# Designing a minibinder against a YCII-related protein

A glutamate projects from a helix of the target, a YCII-related domain-containing protein from *Lactococcus allomyrinae*, with small nonpolar side chains just beyond it and a lysine-rich strand alongside. A 94-residue minibinder is modelled against this site. All structures and outcomes here come from computation, with nothing measured.

Target sequence: MLRFCFEQDWSGLSAPDSIFERKTMITILLYTIGENVTREQIMSVFPRHKAWVDQFVDEQKIMGIGTFADPLKDGAMGLFPNMELAEEFVARDPFVKEGIVTKVKLKEWAGQFFTSIVR

Starting binder: MTDEEKIKVLKEKMKEAVKLMKRALELEKEKGIKPNSSDTAQLANVRFQNFSSELEDIESGEILVTDMTFEGMKARGEKLKKVIEELIEELKAA

Structure prediction before any mutation:
Amino acid sequence: MLRFCFEQDWSGLSAPDSIFERKTMITILLYTIGENVTREQIMSVFPRHKAWVDQFVDEQKIMGIGTFADPLKDGAMGLFPNMELAEEFVARDPFVKEGIVTKVKLKEWAGQFFTSIVR
Amino acid sequence: MTDEEKIKVLKEKMKEAVKLMKRALELEKEKGIKPNSSDTAQLANVRFQNFSSELEDIESGEILVTDMTFEGMKARGEKLKKVIEELIEELKAA
């Protein structure tokens, strides 16, 4: 059984699974960049997008953000504590408003994070 | 509930949201307000598109309409209705 292990509310580990614990979901945001969007267009909007991201980071509303290896092909991903925060982020994201991102997908994910990696 | 019964409930929520968004669009036109221009409108549009997308995924078989998904979508459908109703009230007052 996967345990929800994200620890956004304070530095300690969450209590173990119990009969009172409901599945805790995080929300995965997937962005697809428009087919005709150039790197120049992305870079021109990027400062406004970064300012929006920085606001969410400062307010502790976002858990993670990144691009896939080929972002023009495969886009980007964000992680949020819940669907409401992800929707708020998308609603005012300059990348969405200015047509850099043309497809948005939100998925609930019952995930587990580990603190170490076997190499 | 069967998967078909769950889908029917979600489709009724979608129909209600479509009706409310249509009213909001009509008010925006009447008042000369650009669509998607307020924070409330932006959130309403994102919630509307996400609910529609989730329902499409269920209907296509891309995701399963489990009890957990159904209860989540019911709750999000109510939040969607609420933000569109707030948008309509803001537009009436504009």

That glutamate is the target's E87. In the starting model, the binder's second helix lays L43, V46, R47 and N50 around it, while the third helix reaches the target's M83, E84 and E108. Each variant is built on and compared with the reference, the best design so far.

## The ends of the contact helix

In the Q42W/L43I/D57N variant, predicted recognition of the target is poorer. W42 keeps the glutamine's contact with target A91 and adds K97, while I43 leaves E87 and E88 for A91. The binder shifts, and target K105 loses both its salt bridge with D57 and its hydrogen bond with S53. That loss may be the cost, although the changes cannot be separated.

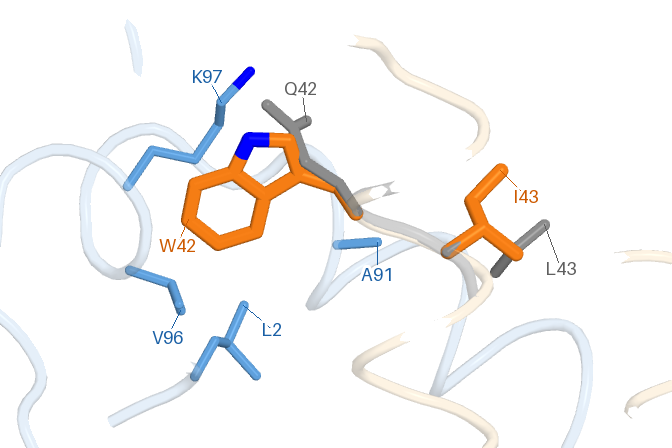
Q42W and L43I near target A91, V96 and K97, with old side chains gray, new ones orange and target residues blue. These views use one predicted model apiece and draw its polar contacts as dashes; the text follows the consensus of the predictions, so the two can differ.

Where K34E/Q42R/S53A is made, predicted affinity is roughly preserved. Loop position 34 has no steady contact either way. R42 gains a hydrogen bond to the backbone of target A91 but lies near the like-charged K97, and A53 gives up the hydrogen bond to K105. Gains and losses may cancel, and the reference stays.

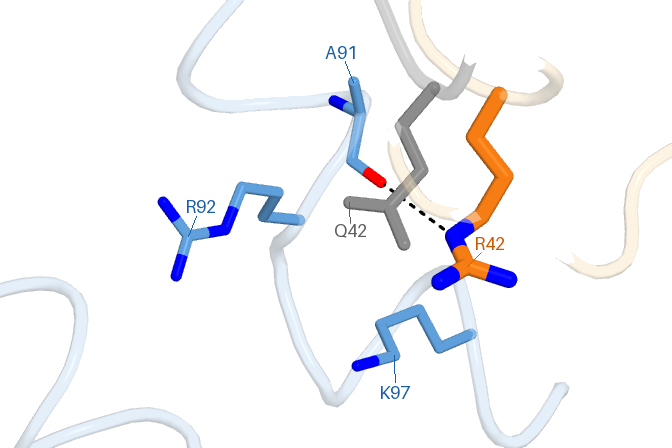
Q42R beside target A91, R92 and K97.

## The centre of the site and the third helix

Judged against the reference, N50Y confers greatly diminished predicted binding. The asparagine hydrogen-bonds to target E87 and rests against L106. With tyrosine, no reliable placement of the binder emerges, suggesting that the ring is too bulky here.

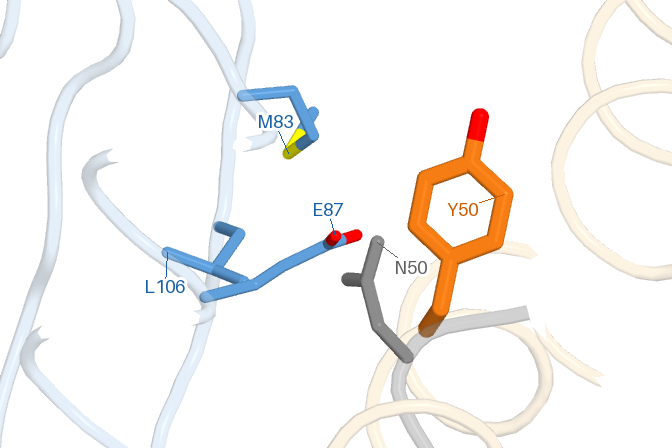
N50Y among target M83, E87 and L106.

In the M68N variant, modelled recognition is essentially intact. The methionine, on the third helix, touches target M25, whereas asparagine only grazes R22. This outlying contact seems to matter little, and the change is not kept.

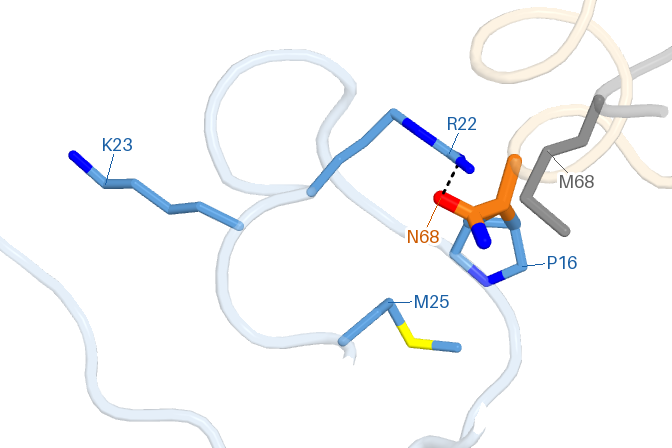
M68N near target R22, K23 and M25.

With R76V, computed affinity slips. The arginine lies against target M83 and forms a salt bridge with E108, and the short, uncharged valine reaches neither. The binder moves, gaining strand contacts but losing the hydrogen bonds from N50 to target E87 and from S53 to K105. R76 probably helps hold its orientation.

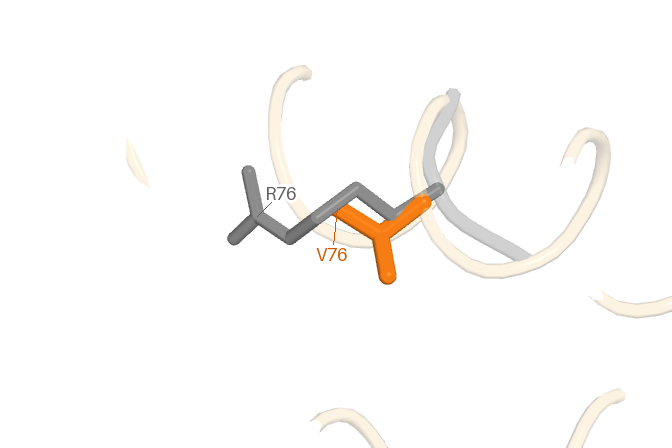
R76V, with no target residue close enough to draw.

Relative to the reference, N50M gives much weaker predicted binding. No dependable complex is found. Methionine is flexible but longer than asparagine, and lacks the amide that bonds to target E87, so both size and polarity may matter.

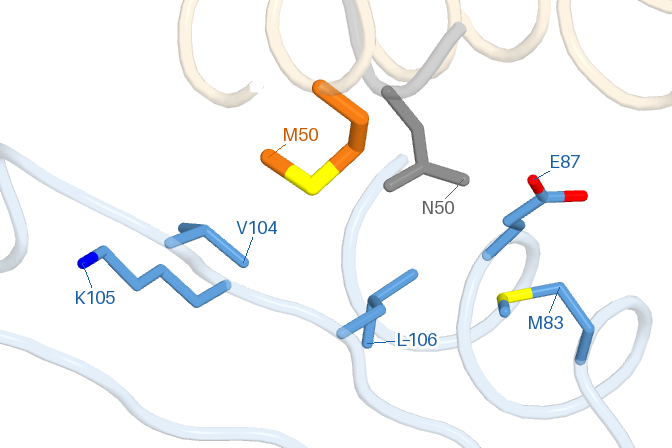
N50M near target E87, K105 and L106.

## The target's acidic helix

In the V46A/R47L/R76M variant, predicted recognition is far poorer, and the binder finds no convincing position. V46 had covered target E87, V90 and A91, R47 had paired with E84 and E87, and R76 with E108. Shrinking the valine while removing both positive charges plausibly takes away too much, though no single change can be blamed.

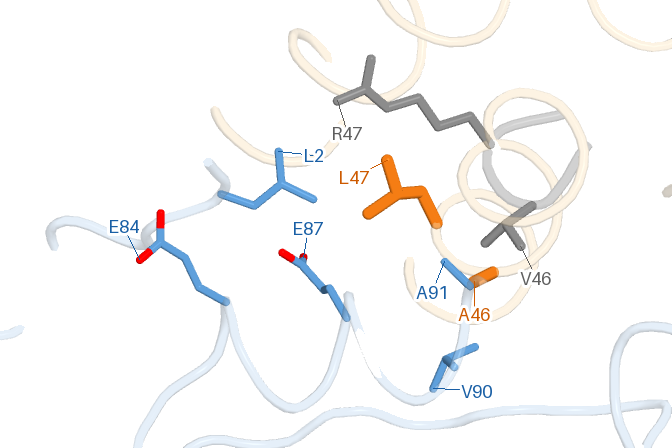
V46A and R47L facing target E84, E87, V90 and A91.

Where Q42D/R76W/K79E is made, modelled affinity falls sharply, again without a credible complex. The binder gives up the charges that paired with target E108 and E84, and position 79 now carries the same charge as its former partner. Repulsion is a reasonable guess, but the tryptophan, or the aspartate replacing a contact with target A91, could contribute.

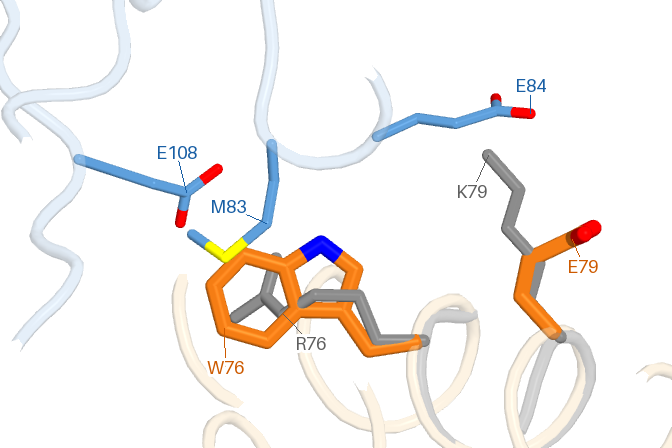
R76W and K79E near target M83, E84 and E108.

Against the reference, V46L confers diminished predicted binding. Leucine keeps target E87 and V90, leaves A91 and reaches V104 and L106. The binder shifts, and N50 trades its hydrogen bond to target E87 for one to the L106 backbone. The extra carbon apparently disturbs a fit that suits valine.

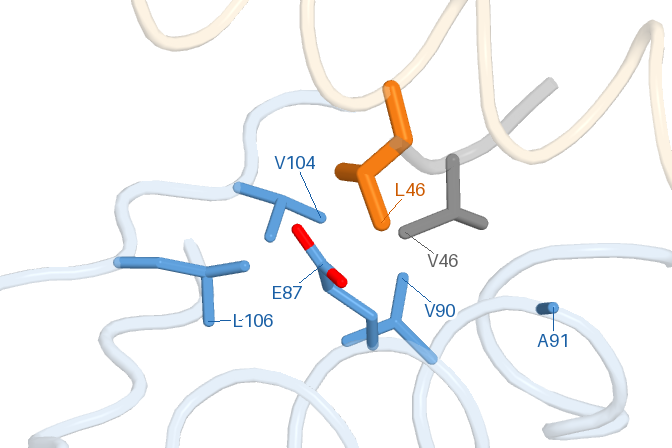
V46L among target E87, V90, A91, V104 and L106.

In the R47I/N50E/S53D variant, computed recognition is much poorer. The salt bridges of R47 and the hydrogen bonds of N50 and S53 give way to an interface that cannot be modelled reliably. Removing a positive charge and adding a carboxylate beside target E87 is likely to be unfavorable.

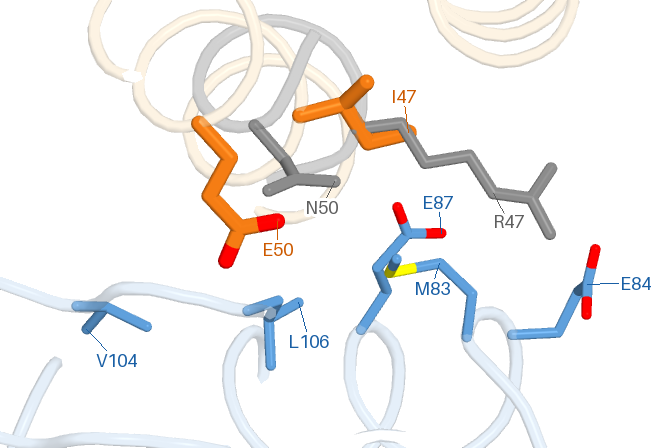
R47I and N50E near target E84, E87 and L106.

With Q42E/L43D/V46K, expected affinity drops steeply, and no trustworthy pose remains. The original residues lay against target E87, E88, V90 and A91. Charged replacements would be costly to shield from water on that surface, and D43 would face glutamates.

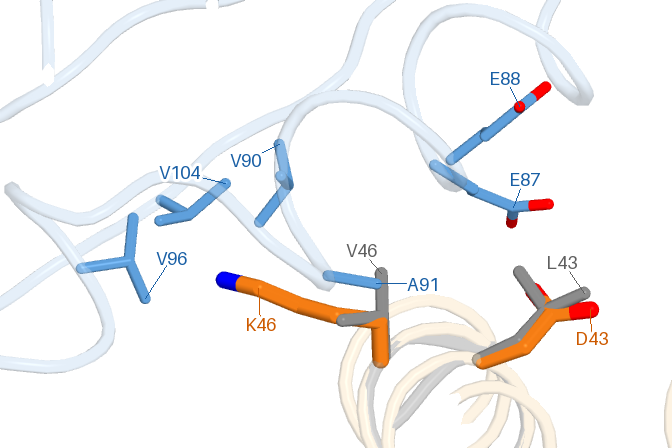
L43D and V46K near target E87, E88, V90 and A91.

## Between the target's helices and strand

Compared with the reference, Q49K confers improved predicted binding. Neither glutamine nor lysine touches the target steadily, so the contacts do not explain the gain. This variant becomes the reference.

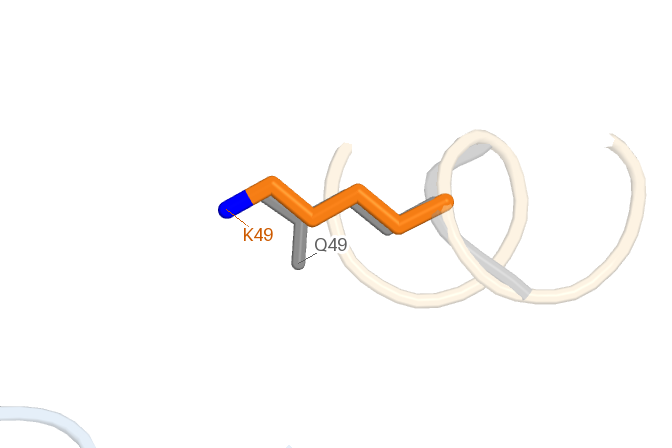
Q49K, with no target residue within drawing range.

In the L43E/E54Q/K79M variant, predicted recognition is far poorer, with no well-defined complex. E43 puts an acid where leucine met target E87 and E88, and M79 cannot keep the salt bridge with E84. Q54 removes a charge close to the like-charged target E108, but any benefit is hidden.

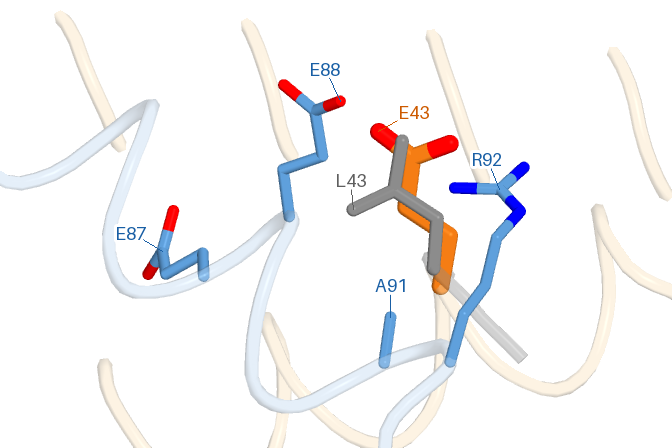
L43E beside target E87, E88, A91 and R92.

Where Q42L/E54L/I63W is made, modelled affinity climbs. L42 touches target R92 as well as A91. L54 leaves M83 and the vicinity of E108 to lie along K105 and K107, and W63 reaches K107 from a loop that had no steady contact at this position. Lysine's long hydrocarbon stem offers useful surface to such nonpolar groups.

The binder also shifts: K49 meets target V96 and V104, while N50 releases E87 and gains K105. The changes share the credit, and all three join the reference.

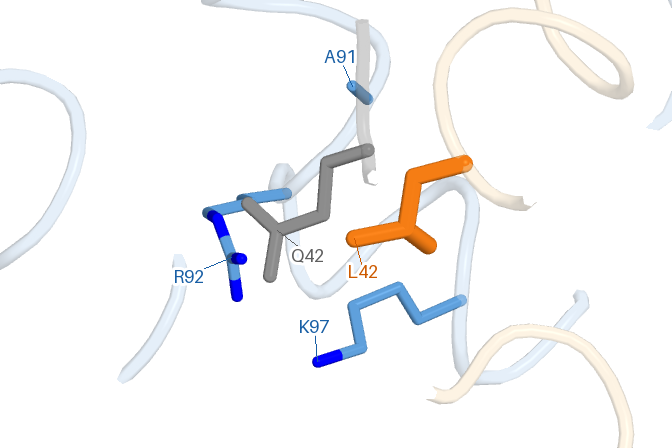
Q42L beside target A91, R92 and K97.

## The face along the strand

Judged against this reference, D57S greatly diminishes predicted binding. The aspartate forms a salt bridge with target K105, which serine only brushes. The binder moves, and K49 loses target V96 and V104. This lone change suggests that the charge pair anchors the helix along the strand.

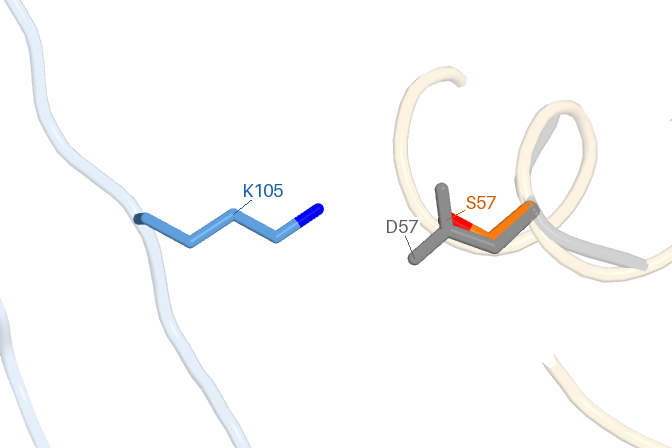
D57S opposite target K105.

In the K49M variant, computed recognition is better. Methionine keeps the contacts with target V96 and V104 and adds T102, although binder L42 loses A91. An uncharged chain probably suits these valines better than lysine does. M49 is carried forward.

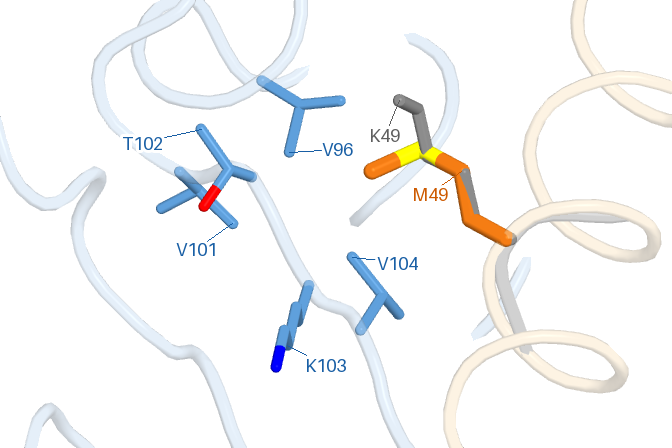
K49M among target V96, T102 and V104.

With D39K/N50Q/D57S, predicted affinity plunges, leaving no dependable pose. K39 sets a positive charge where aspartate paired with target R92, and S57 again removes the partner of K105. Q50 lengthens a residue that by now hydrogen-bonds to the target's L106 backbone. Since D57S was already costly alone, the other changes cannot be judged individually.

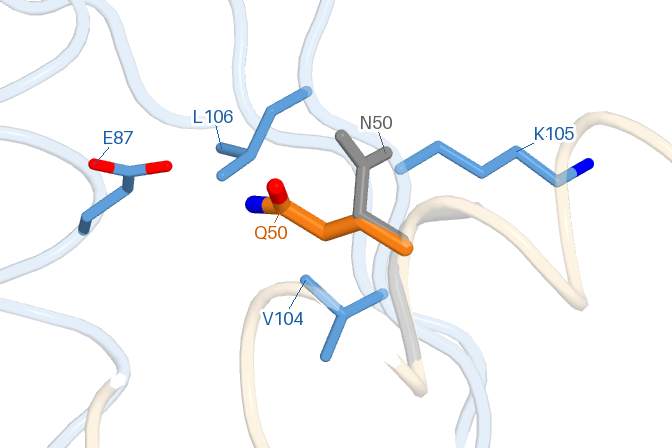
N50Q near target E87, K105 and L106.

Relative to the reference, M49Q/L54E/W63I confers much weaker modelled binding. None of these restored starting residues holds a steady contact, so their packing on target V96, T102, V104, K105 and K107 disappears. The binder shifts, and S53 also loses its hydrogen bond to the V104 backbone. The result supports the joint value of the nonpolar strand contacts.

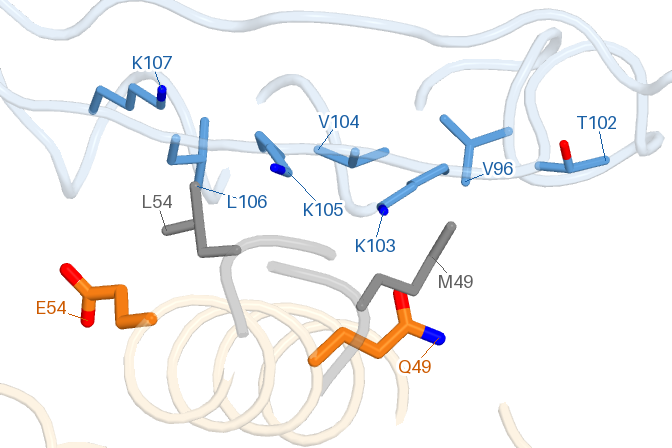
M49Q and L54E along target V96, T102, V104, K105 and K107.

## The whole interface

The best design carries Q42L/Q49M/E54L/I63W. Its interface is modelled with confidence, and its predicted binding is far better than that of the starting binder.

Final binder: MTDEEKIKVLKEKMKEAVKLMKRALELEKEKGIKPNSSDTALLANVRFMNFSSLLEDIESGEWLVTDMTFEGMKARGEKLKKVIEELIEELKAA

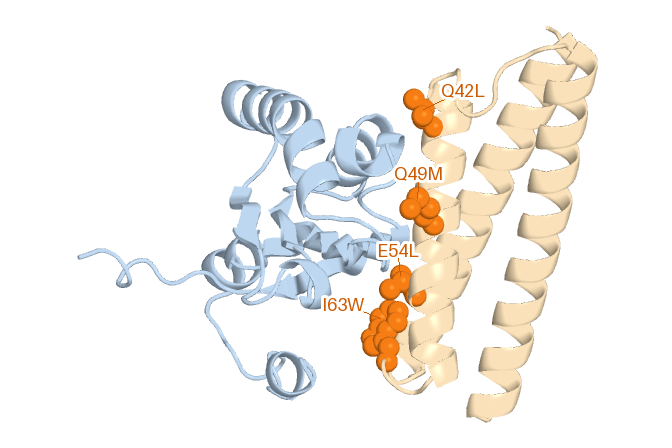
The final complex, with the target pale blue, the binder pale orange and side chains that differ from the start as orange spheres.

Against the target's helices, the predictions favor a compact V46 on E87, V90 and A91, flanked by L43 and a positive R47 at E87. L42 and D39 meet target R92. At binder position 50 they favor asparagine, which ends up bonded to the target's L106 backbone; every variant with a larger residue there fares much worse.

Along the strand, they favor methionine at 49 over target V96, T102 and V104, with L54 and W63, supported only in combination, against the lysine stems. The best-supported charges are D57 opposite target K105 and R76 opposite E108. In the final model, binder E56 also pairs with K103, and S53 bonds to the V104 backbone.

The predictions argue against enlarging positions 46 or 50, placing acids opposite target E84, E87 and E88, and removing the charged partners of K105 and E108.